The target is an HPt domain-containing protein from Actinomycetes.

Target sequence: MTEQPVHDAVAALWERFRPLVSSRIETLERFAEGDPRLGAGEAARAAHNLAGALGSYGRHDGSRTARRIEQALRADTPLPEAWLRNEVARLRAEVQ

Starting nanobody, numbered sequentially along the chain: EVQLVESGGGLVQAGGSLRLSCVASGITISDRTMAWYRQPPGNERDWVATISPRRIFIADSVKGRFTVSRDNAKNTLYLQMNSLEPEDTATYYCWDRPNQIWGQGTLVTVSS

The two are predicted to dock like this:
């Protein structure tokens, strides 16, 4: 009984938050495609927020993917564009 | 060795058109982000256009007049410049994002 009201509340919050999640994924998609107006810091911040939000809403695969993206964007190592594009596509699929 | 060689620059009257080419060697230009920049005389290098596998971005100052494209068979990036204005006078550079490599540039001069 108590577990069902918590799941219902989380689902309701997810529906309200879903457009913001999609917008933040769009930021990552644009950065992966080289949008010159987006820096790695802005992209890392979007990934950070996604990892937290998705974890809170029970989307654990998406949360883990977003953490991998954030870690890669904050690392002092080159980031292959193809890898980033693939990880962002995985993230979009995982939040369906 | 990665090399980018721009060509197609020259003197053109205002209102005219030019097509710039950037021939790449040492890389395959497909499936990567590449861009055009320009440096007006006495000024810093400004972004013009970007092409990536799924998206194209164009600077507001040239939107509607310039387009970017590529020919994978010729390993060549293009910048089509229409309705040229004297303010478009600059050295135009090709840029490869993954390697952060610049070409040598090609000069475009737009006269009144």
């Amino acid at each position: 009984m108590t577990e069902q009201p918590v799941h219902d509340a989380v689902a309701a919050l997810w529906e309200r938050f879903r457009p913001l999640v999609s917008s933040r994924i769009e930021t990552l998609e644009r950065f992966a495609e080289g949008d010159p107006r987006l820096g790695a810091g802005e992209a890392a911040r979007a990934a950070h927020n996604l990892a937290g939000a998705l974890g809170s809403y029970g989307r654990h695969d998406g949360s883990r993917t977003a953490r991998r993206i954030e870690q890669a964007l904050r690392a002092d190592t080159p980031l292959p564009e193809a890898w980033l594009r693939n990880e962002v596509a995985r993230l979009r699929a995982e939040v369906q | 060795e990665v090399q980018l060689v721009e060509s197609g620059g020259g003197l053109v009257q205002a209102g005219g058109s030019l097509r710039l080419s950037c021939v790449a060697s040492g890389i395959t230009i497909s499936d990567r982000t590449m861009a055009w920049y320009r440096q007006p005389p006495g000024n810093e290098r400004d972004w013009v256009a970007t092409i990536s596998p799924r998206r194209i971005f164009i600077a507001d100052s040239v939107k509607g007049r310039f387009t970017v494209s590529r020919d994978n068979a010729k390993n060549t990036l293009y910048l089509q410049m229409n309705s040229l204005e004297p303010e478009d006078t600059a050295t135009y550079y090709c840029w490869d994002r993954p390697n952060q490599i610049w070409g040598q540039g090609t000069l475009v001069t737009v006269s009144s």

All structures and effects on binding described here came from computational prediction, not laboratory measurement.

## Variant 1

The first mutations were Ser52→Asn/Pro98→Tyr. The binder's Ser52, in CDR2, had hydrogen-bonded to target Glu33, while Pro98, in CDR3, rested against target Glu81. The variant was predicted to associate about as readily as the starting design, which remained the incumbent. The pose shifted: Tyr98 reached the backbone of target Phe31, Gly34 and Leu79, but Asn52 kept only a bond to Glu33's backbone, and contacts with target Arg85 were rearranged. Gains and losses may have cancelled.

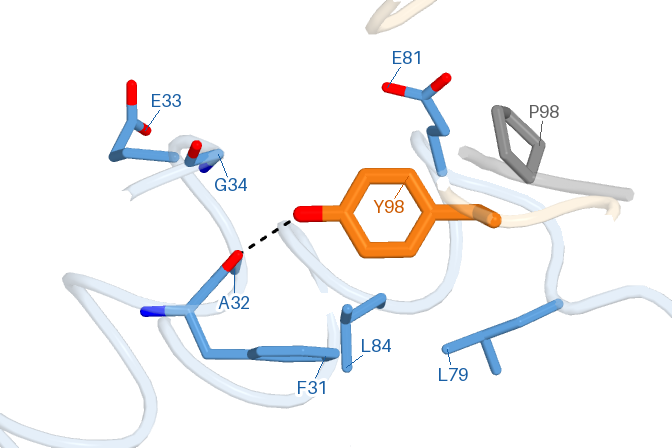
Pro98→Tyr near target Phe31, Leu79 and Glu81, with the old binder overlaid on the new pose (old side chain gray, new orange, target blue). These views use one predicted model apiece and draw its polar contacts as dashes; the description keeps to bonds found in a majority of the models.

## Variant 2

Thr50→Asp/Ser52→Thr altered two CDR2 residues: Thr50 had grazed target Glu33, Gly34 and Pro36, and Ser52 bonded to Glu33. Relative to the incumbent, the pair greatly weakened the predicted association. No reliable pose emerged. A carboxylate near the acidic Glu33, or a branched residue at 52, could have been responsible.

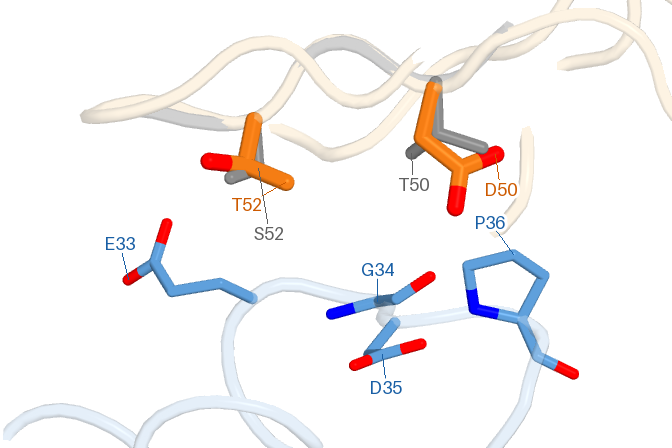
Thr50→Asp/Ser52→Thr on the earlier pose, beside target Glu33 to Pro36.

## Variant 3

Thr50→Leu/Ser52→Asn/Pro53→Gln/Pro98→Tyr repeated the first pair, also replacing the lightly engaged Thr50 and Pro53, which lay against target Arg85. Predicted binding deteriorated sharply, with no dependable placement. Since the first pair had been tolerated, suspicion fell on leucine crowding position 50 or the loss of proline's rigidity at 53.

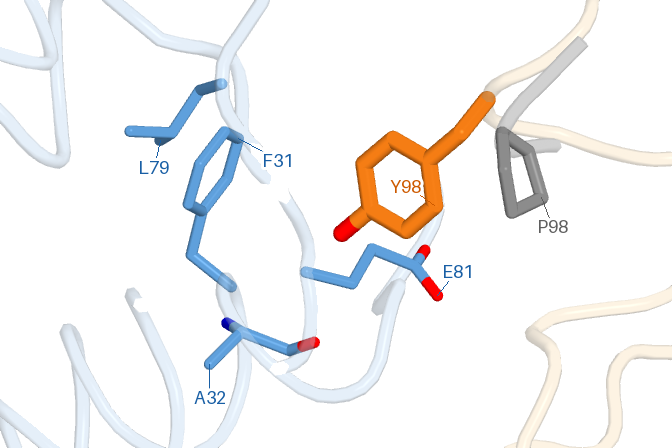
Pro98→Tyr on the earlier pose, near target Phe31, Leu79 and Glu81.

## Variant 4

Next came Thr33→Val/Arg55→Leu. The binder's Thr33, in CDR1, had hydrogen-bonded to target Glu81. Arg55, in CDR2, formed salt bridges with target Glu26 and Glu29 but sat near the like-charged Arg30. In predicted binding, this was an improvement, and it became the incumbent. Val33 kept the backbone bond to Glu81 and packed against it and target Gly34, Leu55 leaned on target Glu33, and CDR3 gained contacts with target Phe31, Pro78 and Leu79. Better packing and relief of repulsion may have outweighed the lost polar contacts.

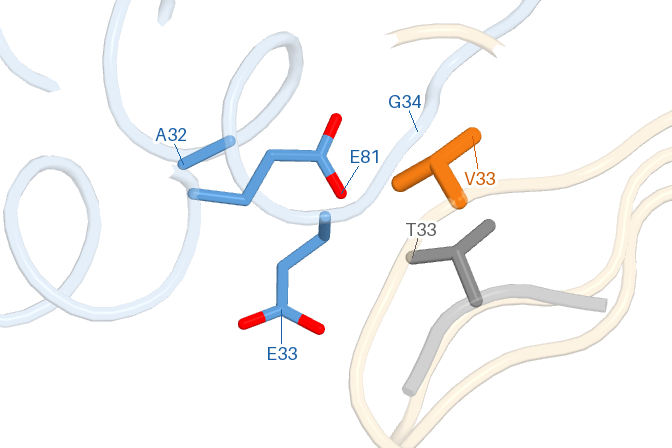
Thr33→Val beside target Gly34 and Glu81.

## Variant 5

Leu55→His/Phe57→Leu changed two CDR2 residues: Leu55 had touched target Glu33, and Phe57 covered the target's Glu33–Pro36 stretch. The pair was predicted to impair binding. His55 still met Glu33, but Leu57 only skimmed the stretch, suggesting that this surface needed a broad, flat ring.

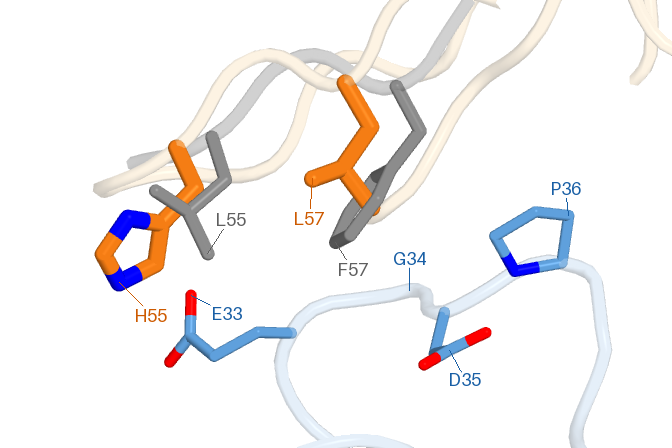
Leu55→His/Phe57→Leu along target Glu33 to Pro36.

## Variant 6

In Arg32→Leu/Val33→Ile/Leu55→Tyr/Arg97→Asn, the binder's Arg32 had brushed target Glu81, Val33 packed against Gly34 and Glu81, and Leu55 against Glu33. Arg97, in CDR3, had bonded to target Phe31's backbone and paired with Glu81. The modelled complex appeared far less stable than the incumbent's and had no trustworthy pose. Asparagine lacks arginine's reach and charge, a plausible cause among the four changes.

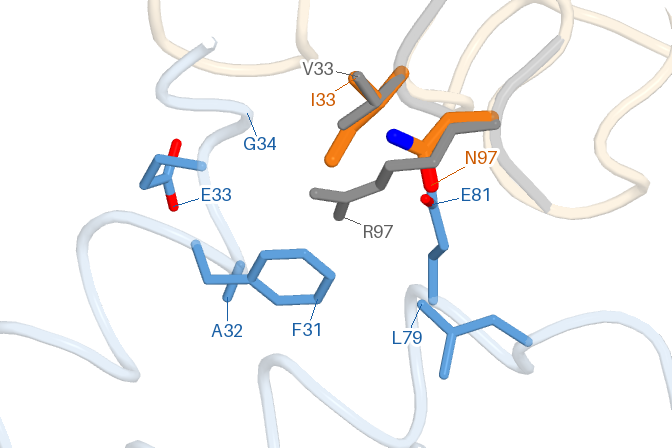
Val33→Ile and Arg97→Asn on the earlier pose, near target Phe31 and Glu81.

## Variant 7

Arg32→Ala/Arg54→Gln removed one arginine that hardly reached target Glu81 and another, in CDR2, that formed a salt bridge with target Glu33. This variant was expected to associate about as readily as the incumbent and was not kept. Both replacements made only glancing contact, while the binder's Asp31 and Pro53 settled against target Ala82 and Arg85. The salt bridge was apparently dispensable or compensated.

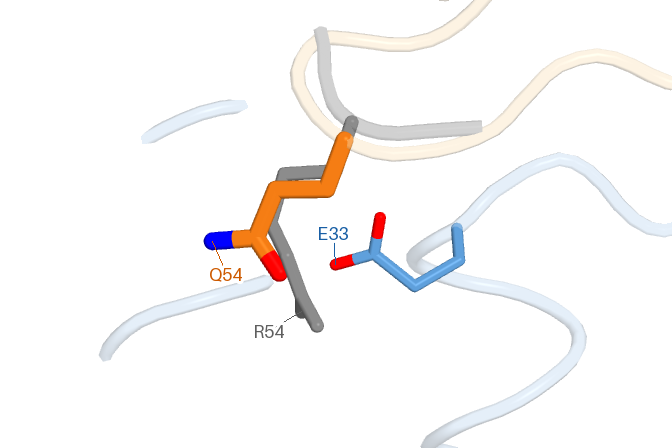
Arg54→Gln beside target Glu33.

## Variant 8

Asp31→Leu/Thr50→Val/Phe57→Tyr/Arg97→Ser replaced the binder's salt-bridge partners for target Arg85 (Asp31) and Glu81 (Arg97), plus two residues facing target Gly34 and Pro36. Together they severely weakened the predicted association. No convincing pose was found, perhaps because both charge pairs vanished at once.

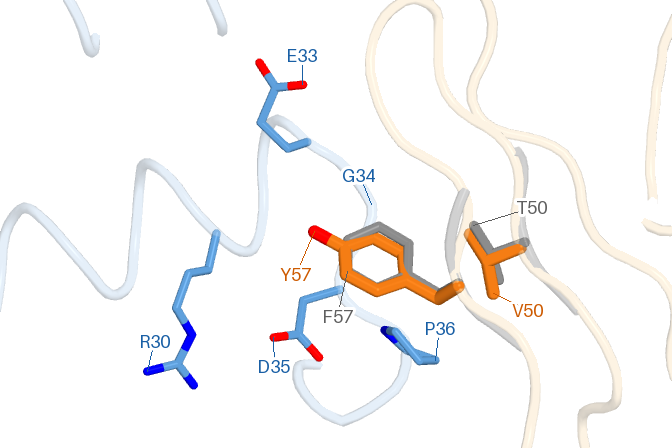
Thr50→Val/Phe57→Tyr on the earlier pose, by target Glu33 to Pro36.

## Variant 9

With Ser52→Arg/Phe57→Leu, the residues replaced had bonded to target Glu33's backbone and covered Glu33–Pro36, respectively. Predicted binding deteriorated greatly. The pose moved, Arg52 found no lasting partner, Leu57 scarcely reached Glu33, and the binder's Val33 lost its hold on target Gly34 and its bond to Glu81. Arginine was probably too long for serine's place, compounding the loss of the ring.

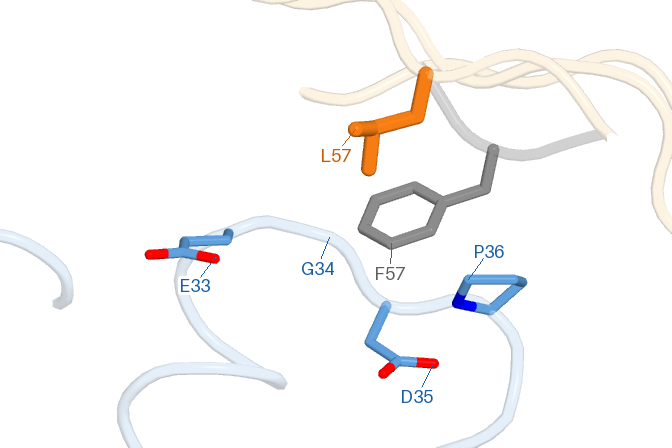
Phe57→Leu near target Glu33 to Pro36.

## Variant 10

Pro53→Ala/Arg97→His changed a proline then only grazing target Arg85 and the arginine holding target Phe31 and Glu81. In predicted binding, this was a large step backward, leaving no credible pose. Histidine, shorter and mostly neutral, probably could not bridge those two residues, though Ala53 may have contributed.

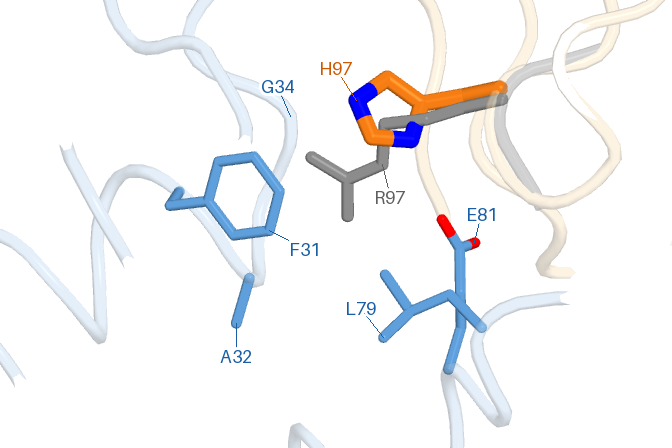
Arg97→His on the earlier pose, near target Phe31 and Glu81.

## Variant 11

Phe57→Tyr/Pro98→Ala altered the ring over target Glu33–Pro36 and the proline that touched target Glu81 and made a backbone bond with Leu79. The pair was predicted to improve binding and became the incumbent. Tyr57 retained the packing on Gly34–Pro36 and added a hydrogen bond to Glu33's backbone. Ala98 kept its backbone bond and also packed against Leu79. Either gain could explain the result.

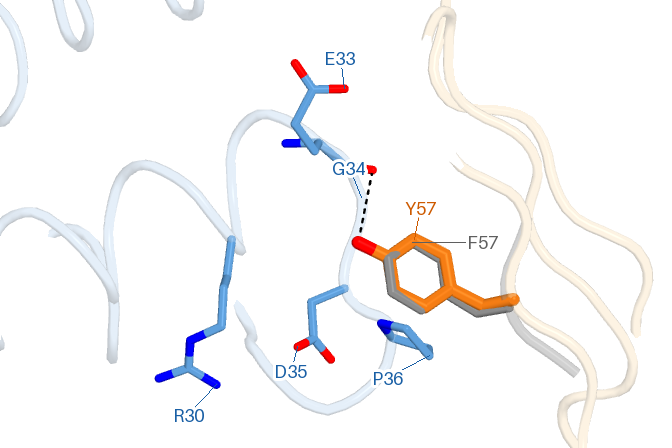
Phe57→Tyr over target Glu33 to Pro36.

## Variant 12

Ser30→Glu/Ile56→Thr involved CDR1 and CDR2 residues with no consistent target contact. The modelled complex appeared about as stable as the incumbent's, which stayed. Neither new side chain engaged the target, probably explaining the small effect, although the binder's Asp31 gained packing on target Ala82 and a salt bridge with Arg85.

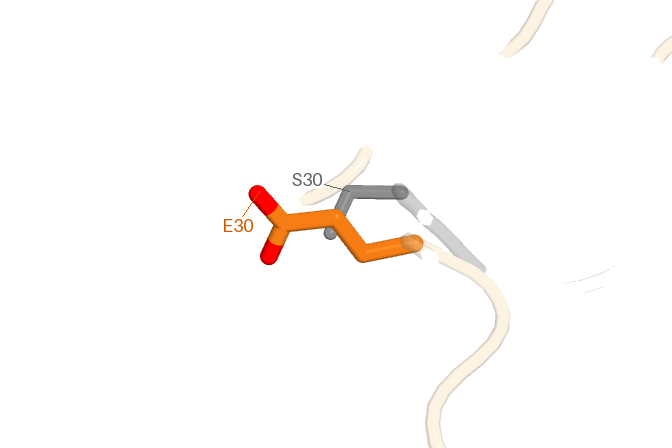
Ser30→Glu, with no target residue close enough to draw.

## Variant 13

Ser30→Glu/Arg32→Leu/Leu55→Lys/Asn99→Tyr followed. Ser30 had been unengaged, Arg32 brushed target Glu81, Leu55 packed against target Glu33, and Asn99, in CDR3, grazed target Thr77 and Pro78. The variant was predicted to associate more readily and became the incumbent. Tyr99 packed against Pro78, while the other three made little or no contact. Asp31 gained the same contacts as in the previous, neutral variant. Aromatic packing on proline was therefore an attractive explanation, though it was not tested alone.

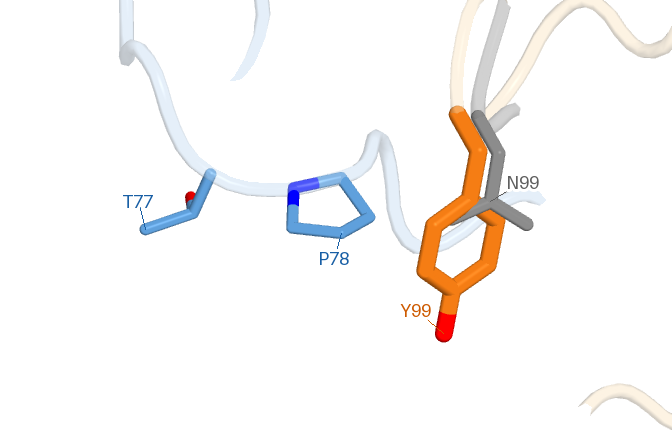
Asn99→Tyr beside target Thr77 and Pro78.

## Variant 14

Asp31→Gln/Tyr57→Arg/Arg97→Tyr/Tyr99→Leu replaced the binder's partners for target Arg85, Glu33–Pro36, Phe31 and Glu81, and Pro78, respectively. These mutations greatly weakened the predicted association. The binder could not be placed reliably, and with so many contacts disturbed, no single mutation could be blamed.

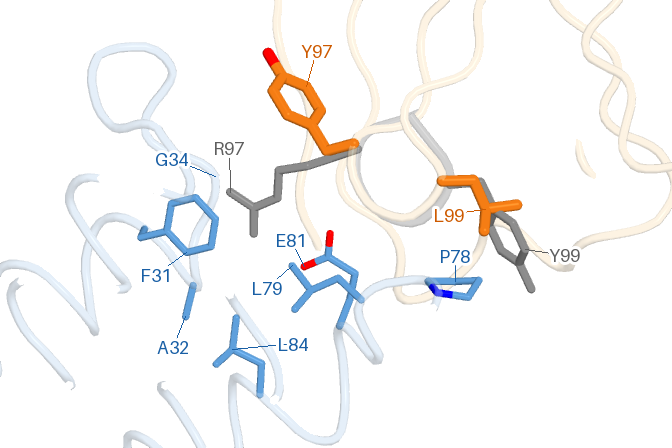
Arg97→Tyr/Tyr99→Leu on the earlier pose, near target Phe31, Pro78 and Glu81.

## Variant 15

In Pro53→Val/Ile56→Lys, Pro53 had rested against target Arg85 and Ile56 had no stable contact. Predicted binding persisted essentially unchanged, so the incumbent stayed. Val53 took over the packing and Lys56 remained unengaged, suggesting that proline itself was not required at 53.

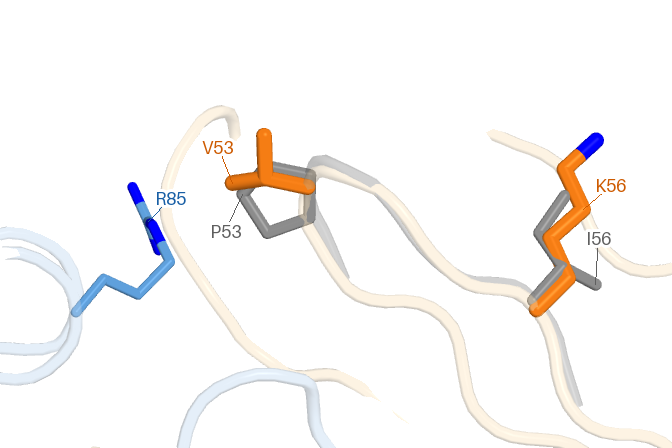
Pro53→Val/Ile56→Lys with target Arg85.

## Variant 16

Ser52→Ala/Arg97→Phe replaced the residues bonding to the backbone of target Glu33 and Phe31, the arginine also pairing with Glu81. In predicted binding, this was a major step backward, with no reliable pose. Neither new side chain can donate a hydrogen bond or carry a charge, which probably cost those interactions.

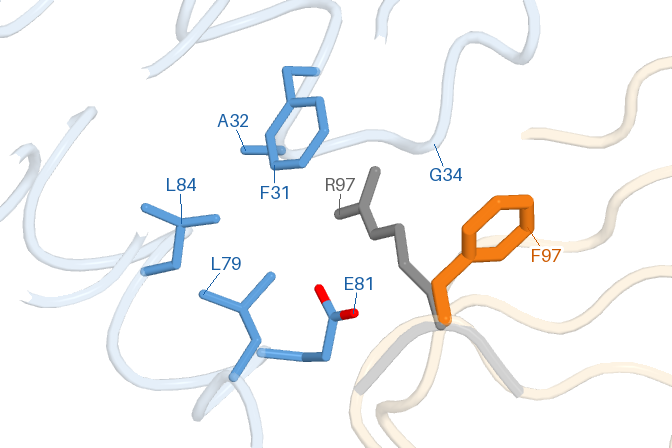
Arg97→Phe on the earlier pose, near target Phe31 and Glu81.

## What the predictions favored

Variant 13 was the best overall, with a confidently modelled interface and far better predicted binding than the start. It carried Ser30→Glu/Arg32→Leu/Thr33→Val/Arg55→Lys/Phe57→Tyr/Pro98→Ala/Asn99→Tyr.

Final sequence: EVQLVESGGGLVQAGGSLRLSCVASGITIEDLVMAWYRQPPGNERDWVATISPRKIYIADSVKGRFTVSRDNAKNTLYLQMNSLEPEDTATYYCWDRAYQIWGQGTLVTVSS

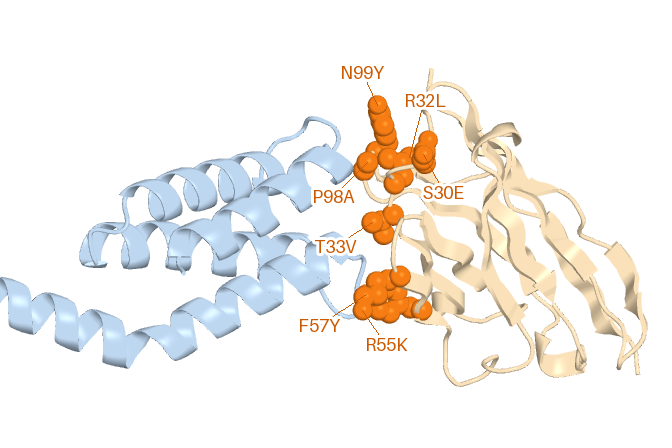
The final complex, target pale blue and binder pale orange, with mutated side chains as orange spheres.

The predictions favored arginine at binder position 97, joining target Phe31's backbone to Glu81. Every variant replacing it lost its pose, though each carried other mutations too. They also favored an aromatic ring at 57 over target Glu33–Pro36, ideally tyrosine, and a small hydrogen-bonding residue at 52 for Glu33's backbone. Aspartate at 31 paired with target Arg85, and framework Trp47, never varied, packed against Pro36.

Packing came from valine at 33 against target Gly34 and Glu81, alanine at 98 against Leu79, and tyrosine at 99 against Pro78. Binder positions 30, 32, 54 and 56 looked permissive, and 53 accepted valine. The changes to avoid, all seen only in combinations, were replacing Arg97, Asp31 or Thr50, putting leucine at 57, and putting a long side chain at 52.